# Nanobody mutations against a Bacillales heme-degrading monooxygenase

The surface that the nanobody covered on this heme-degrading monooxygenase from Bacillales consisted of a helix, nearby loops and a little of one strand, with hydrophobic side chains lying next to charged ones. All structures were modelled, and each mutation's effect on binding was calculated rather than measured.

Target sequence: MIIVNNITKIKKGEGYKLVERFDKTGKIESMEGFLGLEVMITDKLRDYDEVTISTRWDSQESFNNWKNSDAFKQAHSHKGGRPDYIISNKIAFYQVKVTRQPIATIV

Starting nanobody: QLQLVESGGGLVQAGGSLRLSCTASGSVRLMGWFRQGPGKEREFVAVILWRRGSTFYVDSVKGRFTISRDNAKNTLYLQMNSLKSEDTAVYYCAATVSDGDPPEYWGKGTRVTVSS

Backbone model:
Amino acid sequence: MIIVNNITKIKKGEGYKLVERFDKTGKIESMEGFLGLEVMITDKLRDYDEVTISTRWDSQESFNNWKNSDAFKQAHSHKGGRPDYIISNKIAFYQVKVTRQPIATIV
Amino acid sequence: QLQLVESGGGLVQAGGSLRLSCTASGSVRLMGWFRQGPGKEREFVAVILWRRGSTFYVDSVKGRFTISRDNAKNTLYLQMNSLKSEDTAVYYCAATVSDGDPPEYWGKGTRVTVSS
């Protein structure tokens, strides 16, 4: 299992604009090996907003298939140039090595 | 074209409360409140993502203001508690109906005056 985080720095007070763009179901939900997506906002920042798009995949191959898909291209085709509220972004890749689950309670 | 109708503004003493309302004439993706104080630029106050109900606040109102919605009435609310003189402004309802960066539609505004 892998996690891919797109960590985006945004003008202070404008982070909701990027979060709003993800308040929908897209074609990513239908991709083989897709395990989930979260949109997260970083708390307690002073000078800018930070929004992270986190996706989970069963394998690197599954993520690569998404990245190269027509569905990915369509999701990015309606952007008329760079949104002016975005300062910068970086992409971090994580290999999940250990997962722990809550203990089931009460029988 | 989407129409936004605000109400609930008025004069209130510092420490008091007001509730603003805004009714939209059609479907929205996001609604929110912005304000413009005397001699100042219009600023973000609070927004709500309509479908999921996720909320966002400017730091100066966190813990004092609560944004909410009534889907059945297509109505946005702003509960303003512990009001301060710095909250004095014209409050504008705003909405987005499509994927756009700024709010696309604006109400006429409702005046809030906080006296000391």

Residues are numbered sequentially along each chain, not by an antibody convention. At the outset, binder L30, F44, V47 and F56 gathered around Y16 on the target helix, while binder L49 lay across target V19, E20 and D23. Each step was made on the template, meaning the best design up to that point, and compared with it.

## Step 1: R52S

R52S gave a large predicted gain and became the template. The arginine had formed a salt bridge with D23, in a target loop. Serine replaced this with hydrogen bonds to D23, including one through the backbone, and neighbouring binder R51 gained contacts with target D23 and K24. The shorter side chain probably let the binder loop settle closer, which outweighed the lost charge pair.

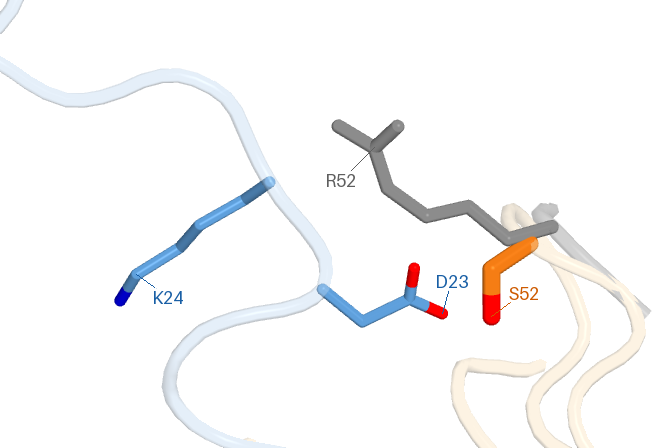
R52S beside target D23 and K24, with the old side chain in gray, the new one in orange and target residues in blue. Each close-up shows one of several predicted models, with close polar atoms joined by dashes; some don't hold up in repeat predictions, and the text doesn't count them.

## Step 2: D99S

D99S left predicted binding about the same and was not kept. The aspartate had paired with target K24 but also sat near the like charge of target E20. Serine only grazed these residues, so an attraction and a repulsion may have been removed together.

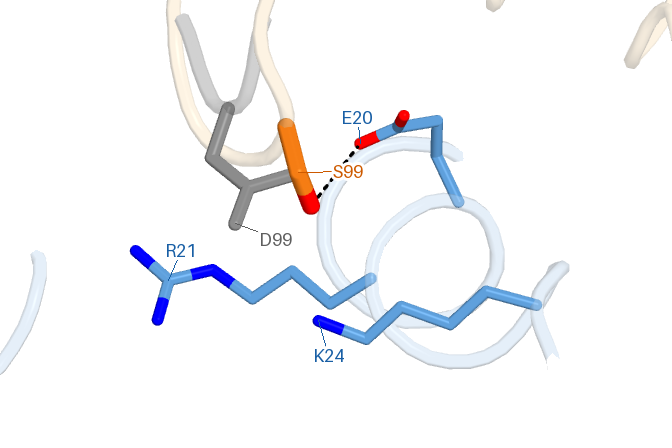
D99S near target E20, R21 and K24.

## Step 3: V47W

The V47W variant was predicted to bind far more weakly. This framework valine had rested against target Y16, and with tryptophan the complex could not be modelled reliably. The indole was probably too large for the space beside the tyrosine.

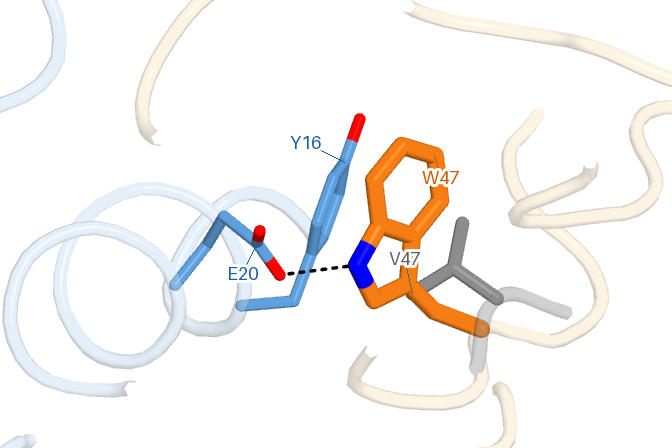
V47W with target Y16 and E20.

## Step 4: F56I, S98H and P102D

Together, F56I, S98H and P102D produced a predicted gain, and all three entered the template. Isoleucine kept the phenylalanine's contacts with target Y16, V19 and I41. In the binder's CDR3 loop, H98 found no stable partner and D102 only brushed target K17.

Elsewhere, binder F34 reached target Y16, binder K62 paired with target D43, and binder R29 no longer sat near the like charge of target K24, although binder D101 left target Y85. This suggested a small reseating of the nanobody, which could not be credited to any single mutation.

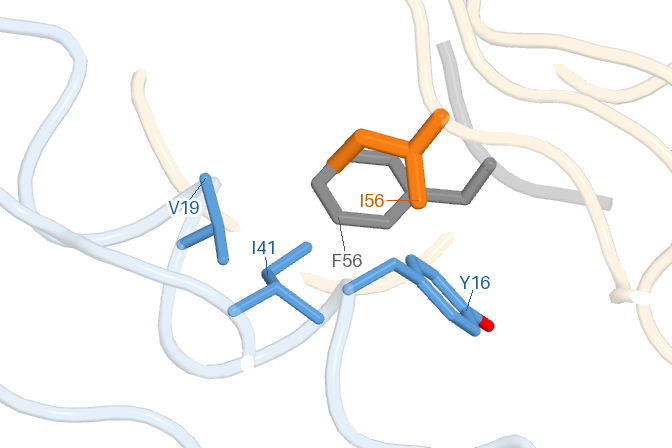
F56I against target Y16, V19 and I41.

## Step 5: G100L

With G100L, predicted binding was essentially unchanged, and the template stood. Glycine had skimmed target E20 and R21, and leucine skimmed only E20. Binder D101 regained target Y85, but the added hydrophobic side chain apparently found nowhere to bury itself.

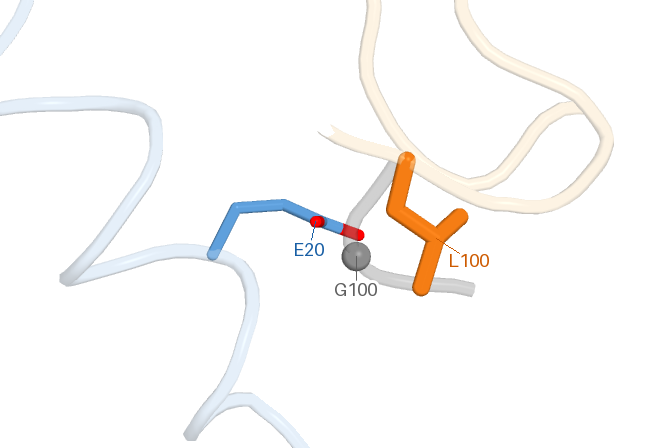
G100L near target E20, with the old binder laid onto the new pose.

## Step 6: V47Y, I48E and L49D

A large predicted loss followed V47Y, I48E and L49D. In the template, V47 had touched target Y16 and L49 had lain against target E20 and D23, while I48 had no lasting contact. The variant gave no trustworthy pose, so crowding at 47 and charge repulsion at 49 could only be suspected.

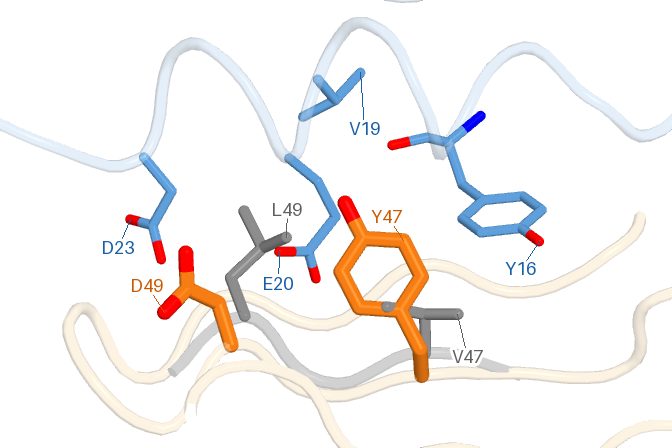
V47Y and L49D laid onto the earlier design's pose, with target Y16, V19, E20 and D23.

## Step 7: V47H

V47H was predicted to bind much more weakly. No dependable model showed what replaced the valine's contact with target Y16. Histidine is smaller than tryptophan, but its polar ring probably still fitted poorly where a compact aliphatic group had been.

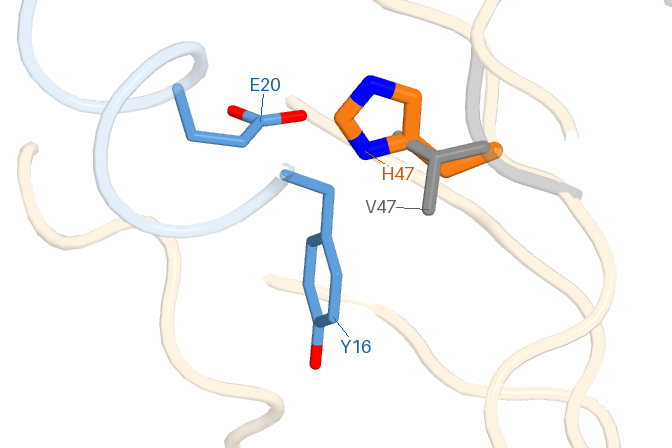
V47H superposed on the earlier design's pose, beside target Y16 and E20.

## Step 8: L49F, I56Y and P103W

Combining L49F, I56Y and P103W brought a large predicted loss. The leucine had contacted target E20 and D23, the isoleucine had covered target Y16, V19 and I41, and the proline had just reached Y16. Three larger aromatic side chains may have overfilled the interface, but the pose was too uncertain to show which mattered.

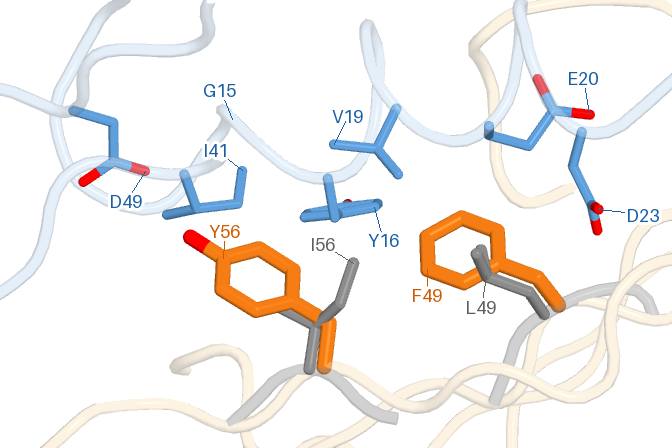
I56Y and L49F among target residues including Y16, V19, E20, D23 and I41.

## Step 9: L49D

On its own, L49D was predicted to bind far more weakly, and it yielded no reliable complex. Exchanging leucine for a carboxylate beside target E20 and D23 would both remove packing and bring negative charges together. This mutation alone could have accounted for the loss in step 6.

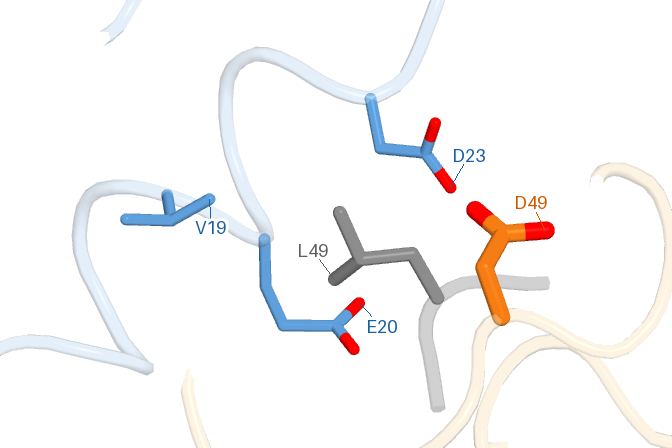
L49D placed on the earlier design's pose, with target V19, E20 and D23.

## Step 10: I56Y

I56Y alone caused a large predicted loss. Tyrosine still met target Y16, V19 and I41, but binder F34, F44 and K62 lost their respective contacts with target Y16, G13 and D43. The F34 and K62 contacts had also been absent with phenylalanine at 56, so a ring here may have propped the framework away, with the hydroxyl perhaps adding to the cost.

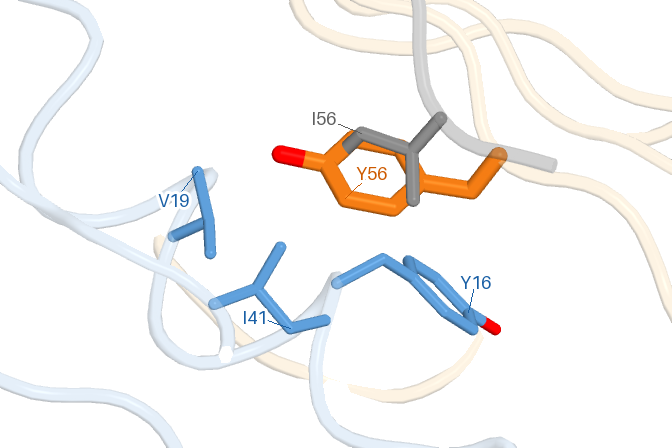
I56Y against target Y16, V19 and I41.

## Step 11: V47R

Predicted binding fell steeply with V47R. The valine's packing against target Y16 gave way to no credible pose. Like tryptophan and histidine, arginine is larger and more polar than valine, which suggested that the site needed a small hydrophobic residue.

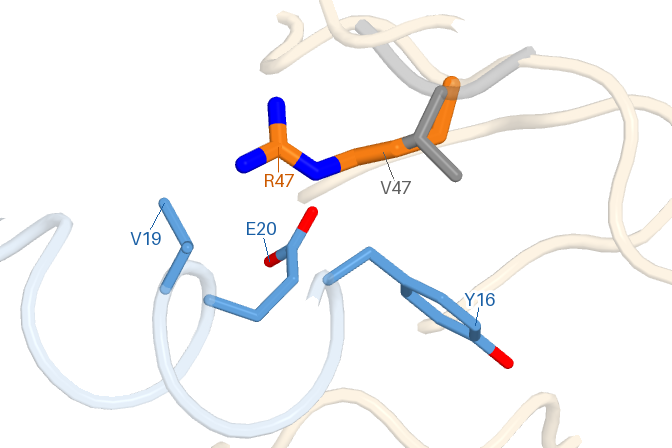
V47R laid onto the earlier design's pose, near target Y16, V19 and E20.

## Step 12: I48N

I48N made no appreciable difference to predicted binding and was not carried forward. Although the position lay between two interface residues, neither side chain engaged the target steadily, presumably because both pointed away from it.

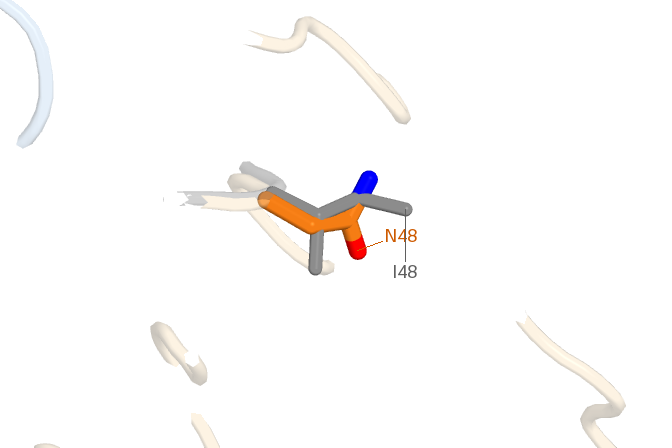
I48N, with no target residue close enough to be drawn.

## Step 13: T96K

T96K was predicted to bind more tightly and joined the template. Threonine, at the base of CDR3, had made no consistent contact. Lysine was long enough to lie against target E20 and form a salt bridge, giving that glutamate a second positive partner alongside binder R29. This was the likely source of the gain, though binder D101 also returned to target Y85.

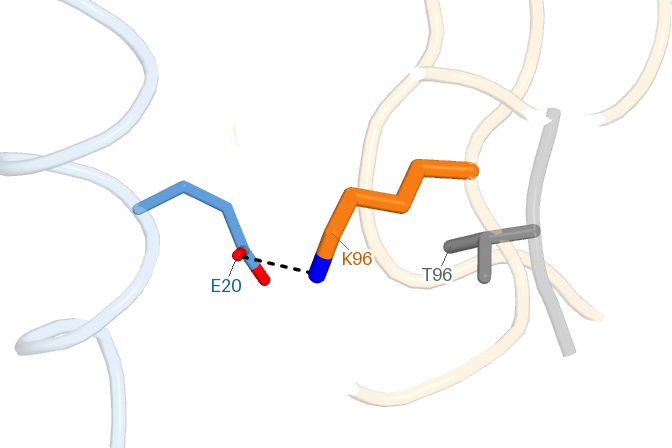
T96K beside target E20.

## Step 14: R29Y, L49V and R51T

The variant carrying R29Y, L49V and R51T showed a large predicted loss. Tyrosine gave up the salt bridge to target E20, and valine kept target D23 but fell short of V19 and E20. Threonine hydrogen-bonded to target D23 but lost the arginine's contacts with K24 and T25. Binder L30 also came off the helix. The grip there seemed to loosen broadly, with no one mutation isolated as the cause.

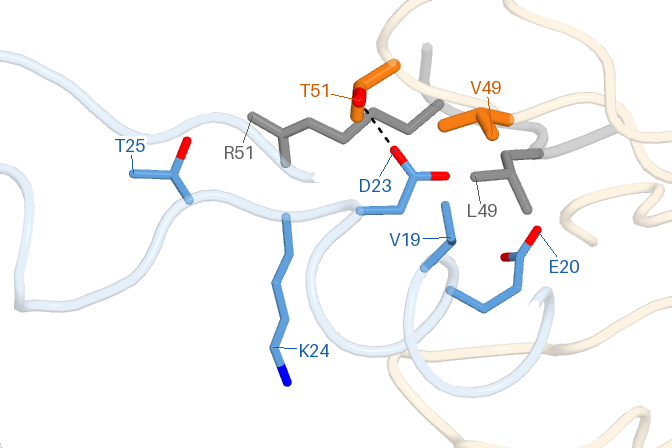
R51T and L49V with target V19, E20, D23, K24 and T25.

## Step 15: R29W, R51G and I56V

With R29W, R51G and I56V, the nanobody was predicted to bind far more weakly. Tryptophan could not replace the salt bridge to target E20, glycine retained only a glancing contact with target D23, and valine no longer reached target V19. Any of these could have contributed, and a salt bridge regained between binder D99 and target K24 did not compensate.

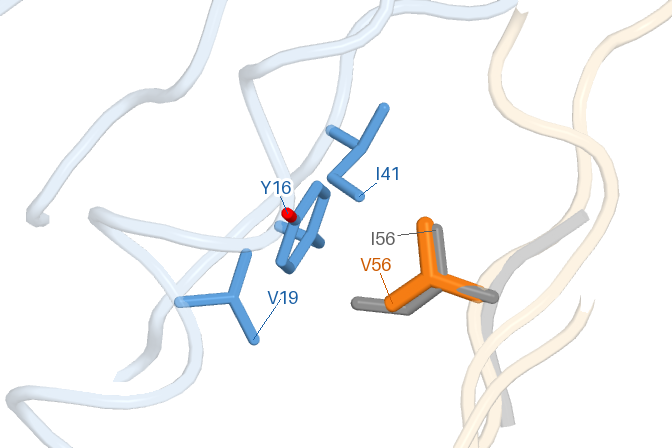
I56V beside target Y16, V19 and I41.

## Step 16: R51D

R51D resulted in a predicted loss. The backbone hydrogen bond to target D23 survived, but the arginine's contacts with target K24 and T25 disappeared, and the new carboxylate sat close to that of D23. Binder R29 and L30 also lost packing against the helix, so the repulsion may have shifted more than the local loop.

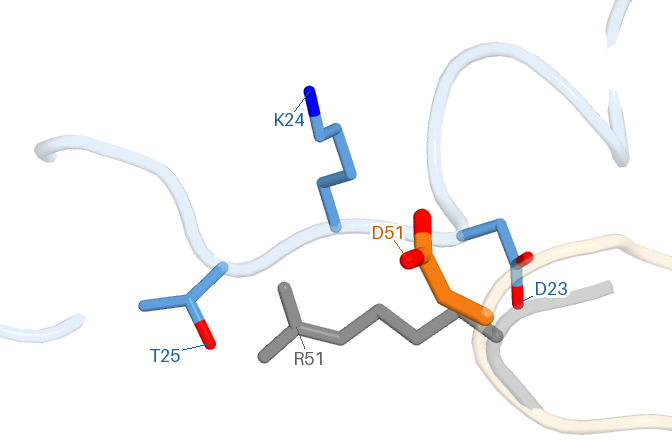
R51D near target D23, K24 and T25.

## Step 17: I56Y, K96N and D102E

I56Y, K96N and D102E together led to a large predicted loss. Glutamate preserved the salt bridge that binder D102 had by then formed with target K17, whereas asparagine dropped the lysine's bridge to target E20. Tyrosine kept the isoleucine's partners, but binder F34 and F44 again left target Y16 and G13, respectively. Given step 10, I56Y may have been sufficient, with K96N probably adding to the loss.

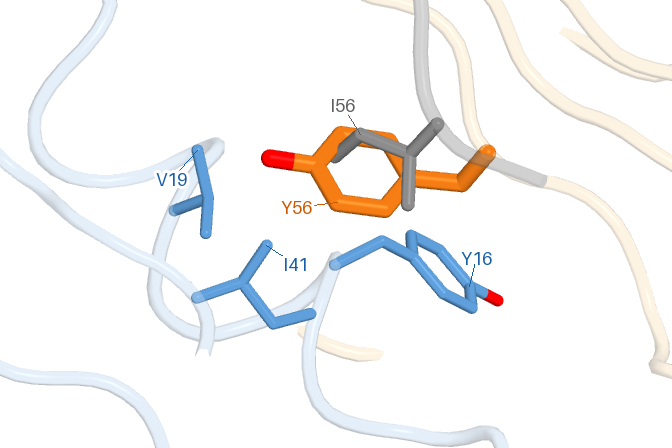
I56Y with target Y16, V19 and I41.

## The best design and what the target wants

The best design was the template from step 13, carrying R52S, F56I, T96K, S98H and P102D. It was predicted to bind far more tightly than the start, and its interface was modelled with confidence.

Final nanobody: QLQLVESGGGLVQAGGSLRLSCTASGSVRLMGWFRQGPGKEREFVAVILWRSGSTIYVDSVKGRFTISRDNAKNTLYLQMNSLKSEDTAVYYCAAKVHDGDDPEYWGKGTRVTVSS

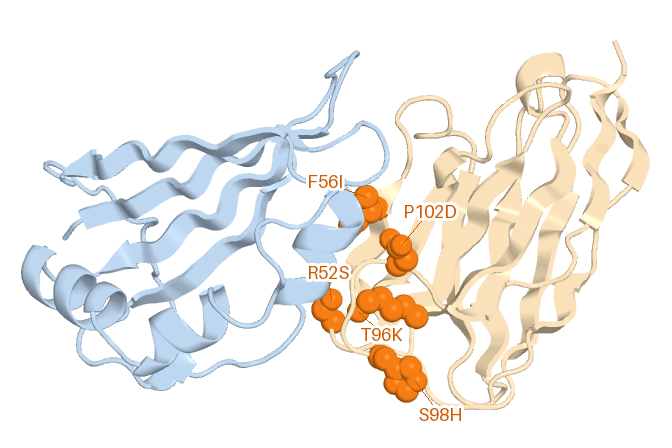
The whole final complex, with the target in pale blue, the binder in pale orange and side chains that differ from the start as orange spheres.

The predictions favored a close hydrophobic fit around target Y16, V19 and I41, supplied by binder L30, F34, F44, V47, L49 and I56. Among the residues tried, aliphatic ones did best: valine at 47, leucine at 49 and isoleucine at 56.

Beside that patch, the models favored binder R29 and K96 as positive partners for target E20, a small hydrogen-bonding serine at 52 for target D23, and arginine at 51 to reach along target D23, K24 and T25. Salt bridges from binder K62 and D102 to target D43 and K17 completed the rim, though their separate value was untested.

The changes to avoid, by these predictions, were larger or polar residues at binder position 47, tyrosine at 56, and negative charge at 49 or 51, facing the target's acidic residues. The single mutations tried at 48, 99 and 100 made little predicted difference.